Nanobody variants against a bacterial short chain dehydrogenase-like protein

The target is a bacterial protein annotated as short chain dehydrogenase-like proteobacteria domain-containing protein.

Target sequence: MAQAVLRVDSLPASAVEAANTFHTEYLPQAVDLLEGDADNLVIVMPAAFYDHADWRRALARDLARAHTPIRVNVIGSDDPDAVTAALAYCDKARGVTGHYLPLNSLGAGDPLASSG

Starting nanobody, numbered sequentially along the chain: EVQLLESGGGEVQPGGSLRLSCAASGFTLSDYSMSWYRQAPGKQREWVSTISTSGRAYYAESVKGRFTISRDNAKNTLYLQMSSLRAEDTAVYYCAKPRNPITIVIGSGEDILYWGQGTLVTVKP

The predicted pose of the binder on its target:
Amino acid sequence: MAQAVLRVDSLPASAVEAANTFHTEYLPQAVDLLEGDADNLVIVMPAAFYDHADWRRALARDLARAHTPIRVNVIGSDDPDAVTAALAYCDKARGVTGHYLPLNSLGAGDPLASSG
Amino acid sequence: EVQLLESGGGEVQPGGSLRLSCAASGFTLSDYSMSWYRQAPGKQREWVSTISTSGRAYYAESVKGRFTISRDNAKNTLYLQMSSLRAEDTAVYYCAKPRNPITIVIGSGEDILYWGQGTLVTVKP
Repeated sequence: MAQAVLRVDSLPASAVEAANTFHTEYLPQAVDLLEGDADNLVIVMPAAFYDHADWRRALARDLARAHTPIRVNVIGSDDPDAVTAALAYCDKARGVTGHYLPLNSLGAGDPLASSG
Repeated sequence: EVQLLESGGGEVQPGGSLRLSCAASGFTLSDYSMSWYRQAPGKQREWVSTISTSGRAYYAESVKGRFTISRDNAKNTLYLQMSSLRAEDTAVYYCAKPRNPITIVIGSGEDILYWGQGTLVTVKP
């Protein structure tokens, strides 16, 4: 069972423009991957401020709903080691779909820890 | 020892065609999702095309309909057939082998473990 990874190199700083750019320039590639052989898709985006969280979460949720049983998650991070761990987590976690995982240098494939 | 050796580059007029080859040794090419990347002068390396282990092909929007990725498993060789070439296609083209053999990668080369030496394609203005 293959994992598909779509890496987004850059997005505009504005959340509205970033969402528009993703849906215009990257979404067709995401759909191509979802029509292929993978059992899950992870879209890896650059780290972004919290005002991107709504559109990134909606993207993950909407793609996951539209393409069941393929799982779809979005990772936001500039840290390669954190992304590598999160990709492994998403590949193994059968119940994890439709999520946006912002990784603020914490590493970890942990589901969202609420306390320190 | 893993080696990837590209060939087939050269100069071509706009609208022309080239076929690039990547001879692989040290591993079985069909066990991996294999990719082509390119790097124009002064730009970052960009993804061009990937062929999965099952043979499904994926293309960057800028080359879709003009380029075809394929492989010959008996010859352990990856191909990129390029047609309708444009000046913007001028670049060094690289064959790429991923770290994780079954992961299908689109986008930046952070998942790539081995690169070929590259072959230059020049599309004359």

All structures and binding outcomes here are computed predictions, and none comes from an experiment.

Round 1 makes I106V+D111S in the binder's CDR3, and predicted binding is much weaker than for the starting design, which remains the baseline. There, I106 forms backbone hydrogen bonds with target strand residues V5 and R7 and rests its side chain against target L6, Q29 and L33. Binder D111 makes a salt bridge with target R7. The variant cannot be placed reliably, and either the smaller hydrophobic group or the missing charge could be responsible.

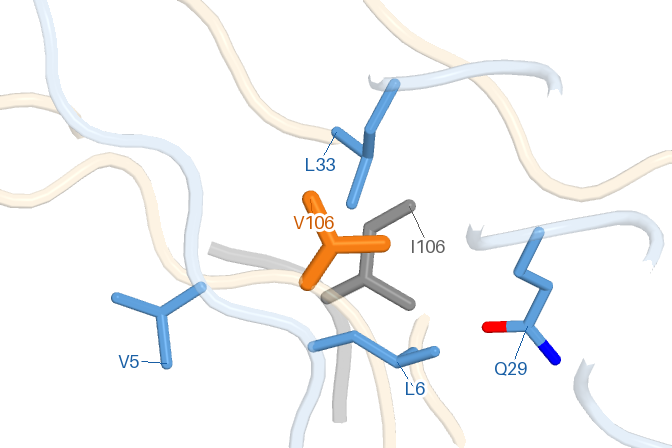
I106V near target V5, L6, Q29 and L33, with the old side chain in gray, the new one in orange and target residues in blue. Here and below, any dashes link polar atoms that lie close in one sampled model; only those that persist from model to model count as bonds in the text.

Round 2 tries S54H+S108E, a large predicted loss. In the baseline, S54 in CDR2 hydrogen bonds to target loop residue D37, while S108 in CDR3 only grazes target R7 and D9. No dependable complex emerges for the variant. Histidine may crowd the loop, or glutamate may be repelled by D9.

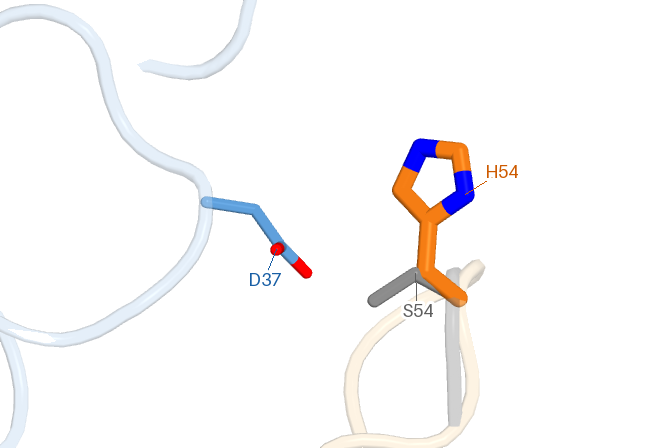
S54H beside target D37, with the variant overlaid on the baseline pose.

In round 3, I104V+I106D is expected to be a far weaker binder. Binder I104 pairs its backbone with target Q3 and V5 and lies against target A4 and L33, so together with I106 it runs alongside the target strand. The variant's position is uncertain. Aspartate at 106 would put a charge among the target's leucines, a plausible cost, though its effect is not separated from that of the valine.

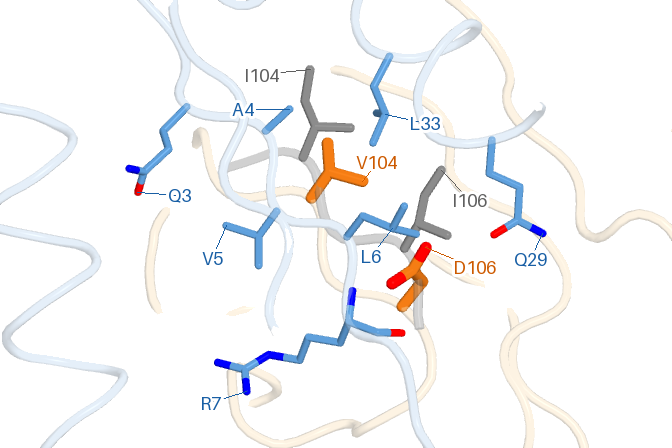
I104V+I106D overlaid on the baseline pose, with target Q3 through R7, Q29 and L33.

Round 4 makes the single CDR3 replacement I102K, and predicted binding is stronger. Isoleucine only brushes M1, A2 and Q3 at the target's N terminus, whereas lysine settles against A2. A flexible chain with a polar tip probably suits this edge of the interface, since it can touch the target while keeping its end in water. I102K is carried into the baseline.

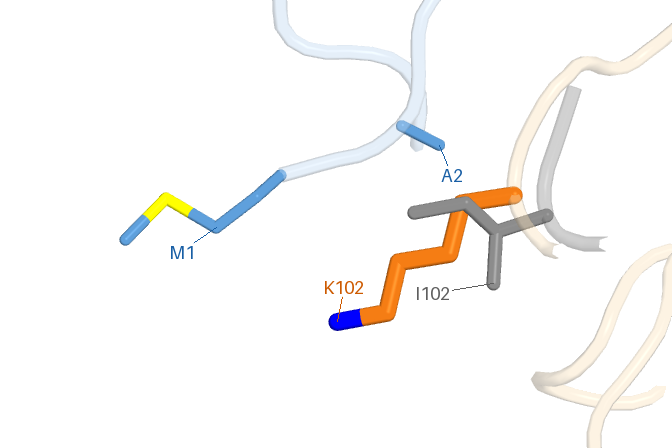
I102K next to target M1 and A2.

Round 5 tests I104Q+I106Y and gives a large predicted loss. Baseline I104 now contacts target A2 and A4, and I106 still sits among target L6, Q29 and L33. The variant has no trustworthy placement. Glutamine brings a polar amide to a mostly nonpolar patch and tyrosine needs more room than isoleucine, so either might disturb the backbone pairing.

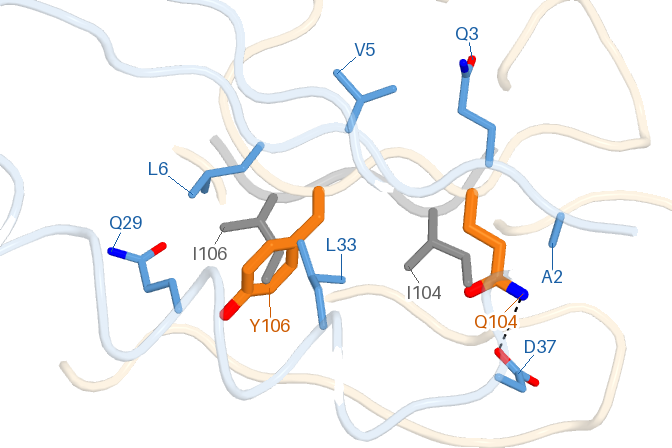
I104Q+I106Y among target A2, Q3, V5, L6, Q29, L33 and D37.

With Y58V in round 6, predicted binding is much weaker. This CDR2 tyrosine lies across D32 and L33 of the target helix. Valine still reaches D32 but not L33, and a hydrogen bond from binder S52 to target D37 also disappears. The loss belongs to this replacement alone, and it suggests that the ring both covers the helix and steadies CDR2 against the adjoining loop.

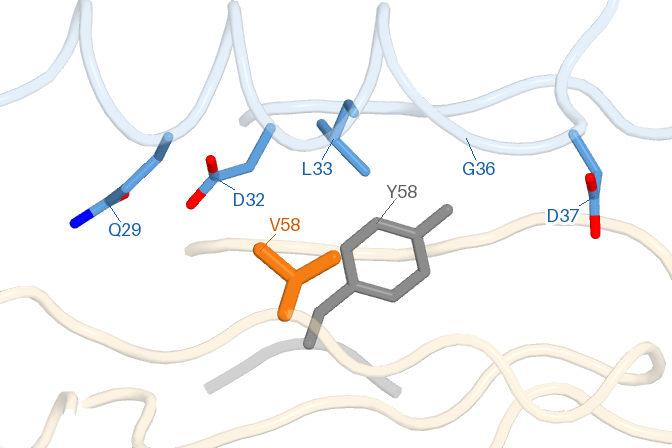
Y58V with target Q29, D32, L33, G36 and D37.

Round 7 tries K102W, which is expected to be a weaker binder. Tryptophan keeps the contact with target A2 and adds a backbone hydrogen bond to target Q3, so the contacts do not explain the decline. A large ring may simply be poorly suited to this peripheral site. The baseline keeps lysine.

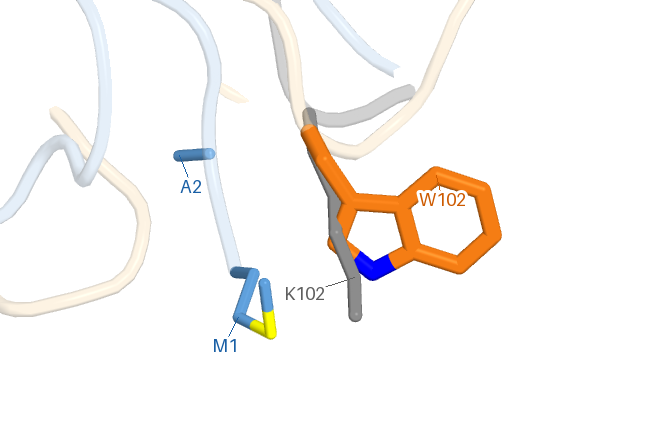
K102W beside target M1 and A2.

Round 8 brings S52R+S54Y, and the predicted loss is large. Both CDR2 serines hydrogen bond to target D37 in the baseline, and the variant yields no credible arrangement with the target. Arginine could in principle complement the aspartate, but two bulky side chains probably do not fit where the serines approach the loop so closely.

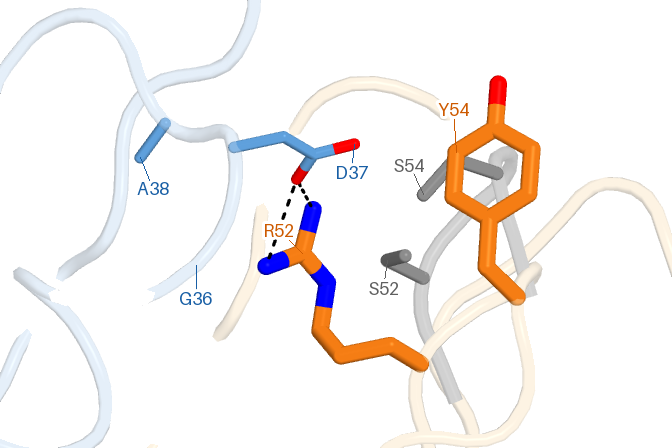
S52R+S54Y at target loop residues G36, D37 and A38.

In round 9, K102Q leaves predicted binding about the same. Glutamine touches target A2 as lysine does. Elsewhere, binder R56 gains packing against target E35 and binder D111 loses its packing against target R7. The positive charge at 102 thus seems dispensable if the side chain stays flexible and polar. The baseline is unchanged.

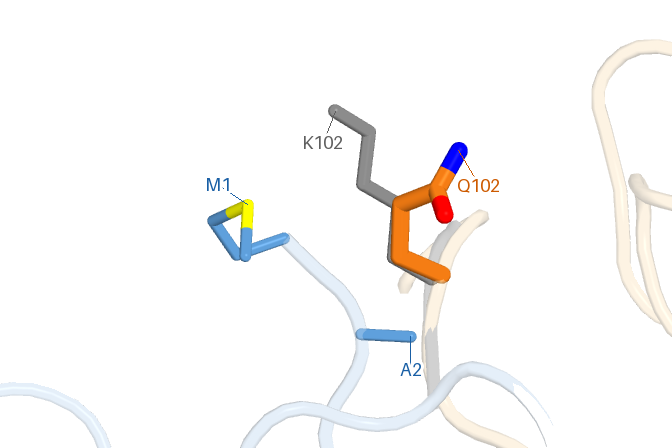
K102Q with target M1 and A2.

Round 10 combines I104W+E110V, and the result is expected to be a much weaker binder. Baseline I104 fits against the small target residues A2 and A4, and binder E110 lies along target R7. With no reliable model of the variant complex, the cause is open. Tryptophan may force the paired backbones apart, while valine removes a negative charge beside the arginine.

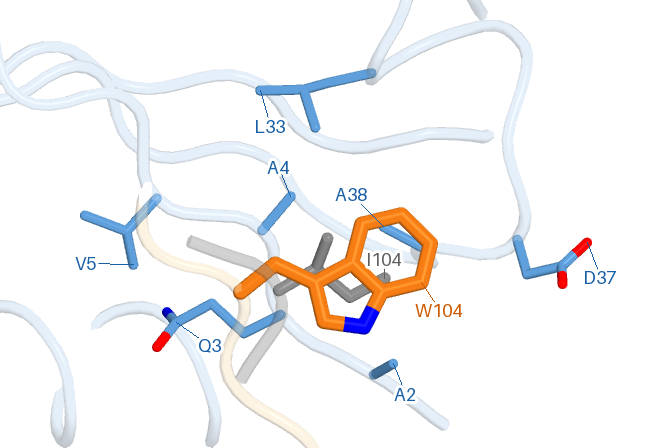
I104W amid target A2 through V5, L33, D37 and A38.

For I104H+I106R in round 11, predicted binding is far weaker. The two isoleucines supply nonpolar contact with target A2, A4, L6 and L33 while their backbones bond to the strand. The variant cannot be positioned with confidence. Histidine and arginine would both have to shed water to occupy these sites, probably with little in return.

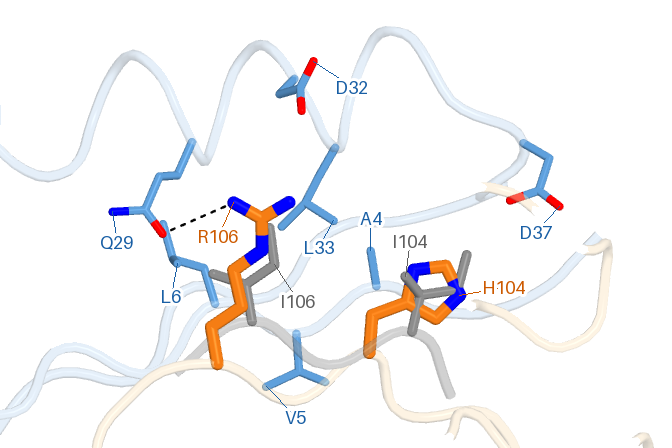
I104H+I106R near target A4, V5, L6, Q29, D32, L33 and D37.

Round 12 makes S54R+G107P, a large predicted loss. Arginine leans on target D37 in place of the serine's hydrogen bond, and proline presses against target R7, which glycine hardly reaches. The binder shifts, losing the packing of its T103 on target V5, I106 on target Q29 and E110 on target R7. Bulk at 54 or a stiffened backbone at 107 could each be displacing it.

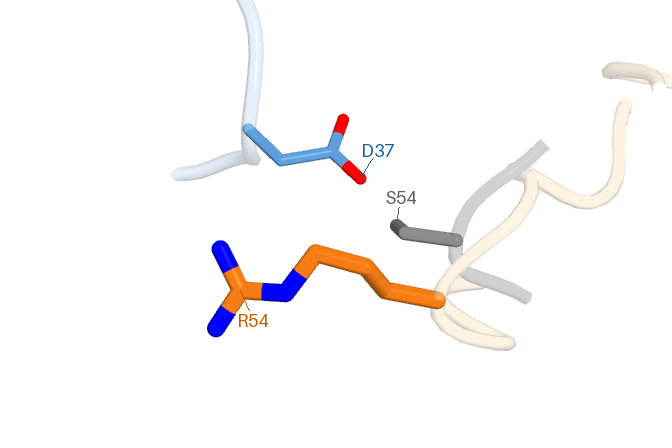
S54R beside target D37.

Round 13 pairs I104V+D111S, and predicted binding is much weaker. Valine preserves the backbone hydrogen bonds to target Q3 and V5 but gives up the contacts with A2 and A4. Serine loses the salt bridge to target R7 and touches target P80 instead, and binder T103 comes away from target V5. The missing charge pair is a likely contributor, although reduced packing may share the blame.

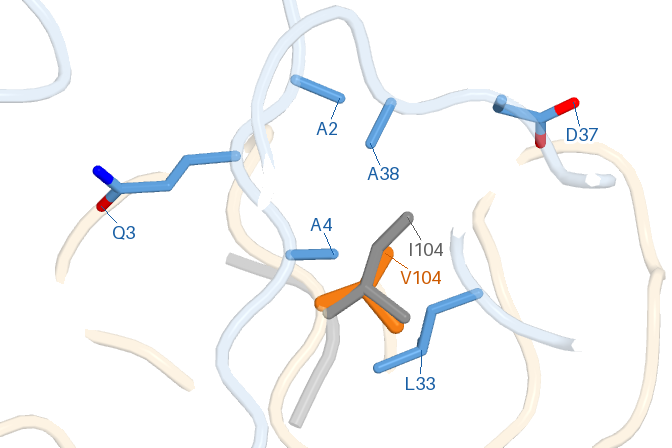
I104V with target A2, Q3, A4, L33, D37 and A38.

In round 14, V105N is expected to be a weaker binder. This CDR3 valine makes only glancing contact with target V5, and asparagine is similarly loose against V5 and R7, so the contacts say little. Position 105 lies between the strand-pairing residues, where a beta-branched side chain may support the extended backbone better than asparagine does.

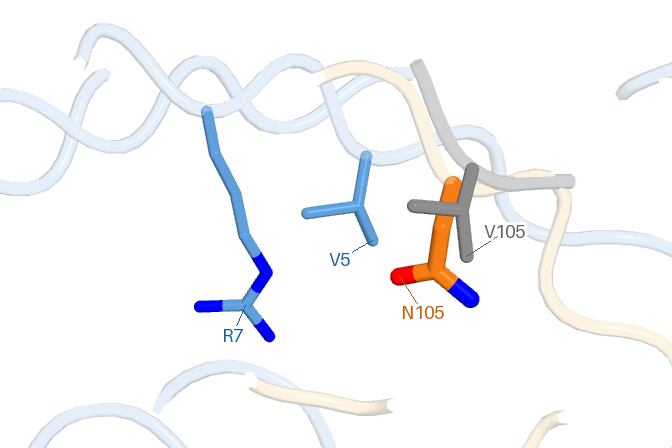
V105N near target V5 and R7.

Round 15 tries S54G, with essentially no change in predicted binding. Glycine gives up the hydrogen bond to target D37 and makes no lasting contact of its own. That bond therefore appears to matter little. If position 54 contributes to the losses in rounds 2, 8 and 12, added bulk is the likelier reason. Serine stays in the baseline.

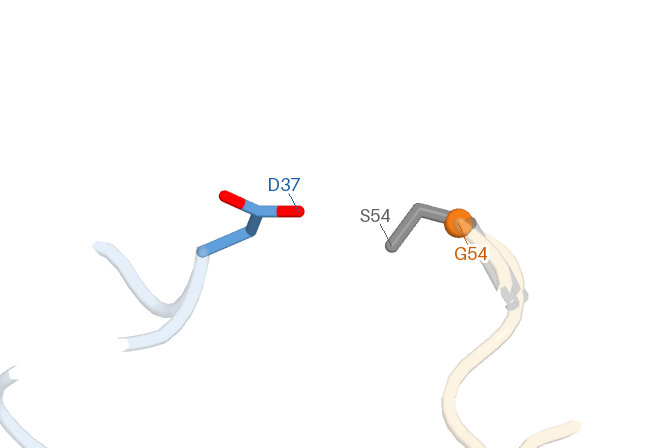
S54G next to target D37.

Round 16 tests K102Y+S108G and gives a predicted loss. Tyrosine only skims target M1, A2 and Q3, without the lysine's packing on A2, while glycine gains a backbone hydrogen bond to target D9. The result agrees with K102W in suggesting that aromatic rings do not suit 102, though extra flexibility at 108 could also play a part.

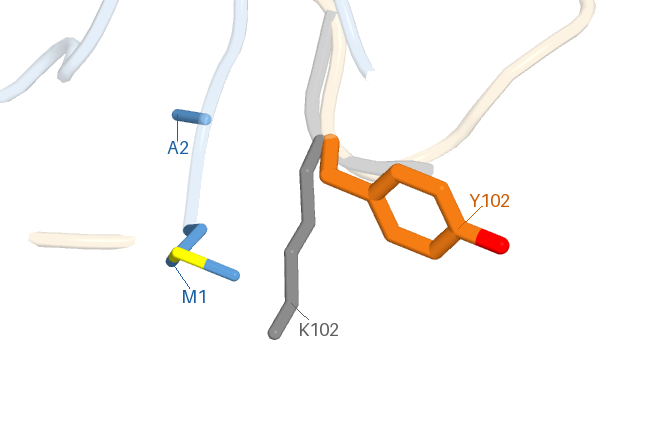
K102Y beside target M1 and A2.

With L29F+V105I in round 17, predicted binding is stronger. Binder position 29, in CDR1, has no persistent target contact before or after, and isoleucine at 105 touches target V5 as lightly as valine does. Binder D111 gains packing on target P80, while T103 loses its packing on target V5, and E110 and D111 lose theirs on target R7. These changes do not account for the gain, which might come from better internal support of the loops. Both replacements enter the baseline.

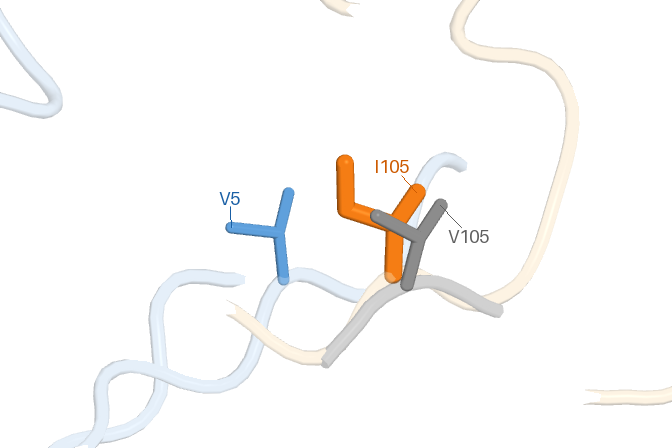
V105I alongside target V5.

Round 18 makes I104V+L113D, a predicted gain. Valine keeps the backbone bonds to target Q3 and V5, and its side chain meets target L33 instead of A4. Binder I105 now rests on target V5, E110 returns to target R7, and D111 leaves target P80. Position 113 in CDR3 has no stable target contact as either residue, so any effect there is probably indirect. Neither replacement can be credited alone, but valine at 104 is evidently tolerated in this background, which, unlike the round 13 variant, retains D111. Both replacements are kept.

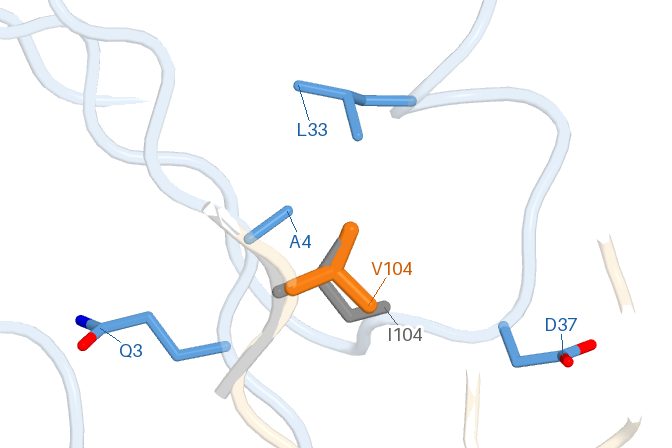
I104V near target Q3, A4, L33 and D37.

The best design overall is the round 18 variant, which differs from the start by L29F+I102K+I104V+V105I+L113D. It is expected to be a much stronger binder than the start, and its interface is modelled with confidence.

Its sequence: EVQLLESGGGEVQPGGSLRLSCAASGFTFSDYSMSWYRQAPGKQREWVSTISTSGRAYYAESVKGRFTISRDNAKNTLYLQMSSLRAEDTAVYYCAKPRNPKTVIIGSGEDIDYWGQGTLVTVKP

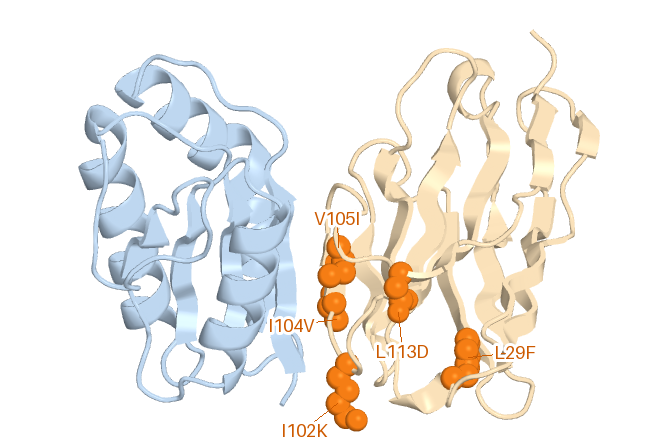
The whole final complex, with the target in pale blue, the binder in pale orange and side chains that differ from the start as orange spheres.

The predictions favor a binder whose CDR3 pairs with the target strand at Q3, V5 and R7 through the backbone of positions 104 and 106. Branched aliphatic side chains suit this stretch: isoleucine or valine at 104 and 105, and isoleucine at 106, where it meets target L6, Q29 and L33. At one end, a flexible polar residue such as lysine or glutamine is favored at 102, against target A2. At the other, the best design keeps acidic E110 and D111 by target R7, though neither is tested alone. In CDR2, the predictions favor Y58 over target D32 and L33 and small residues at 52 and 54 beside target D37. Binder R56, never varied, adds a modelled salt bridge to target D32 and a hydrogen bond to the backbone of target E35.

Single replacements argue against valine at 58, tryptophan at 102 and asparagine at 105. Paired replacements, where the cause is less certain, argue against bulk at 52 and 54, against polar, charged or aromatic residues at 104 and 106, and against removing the acids that face target R7.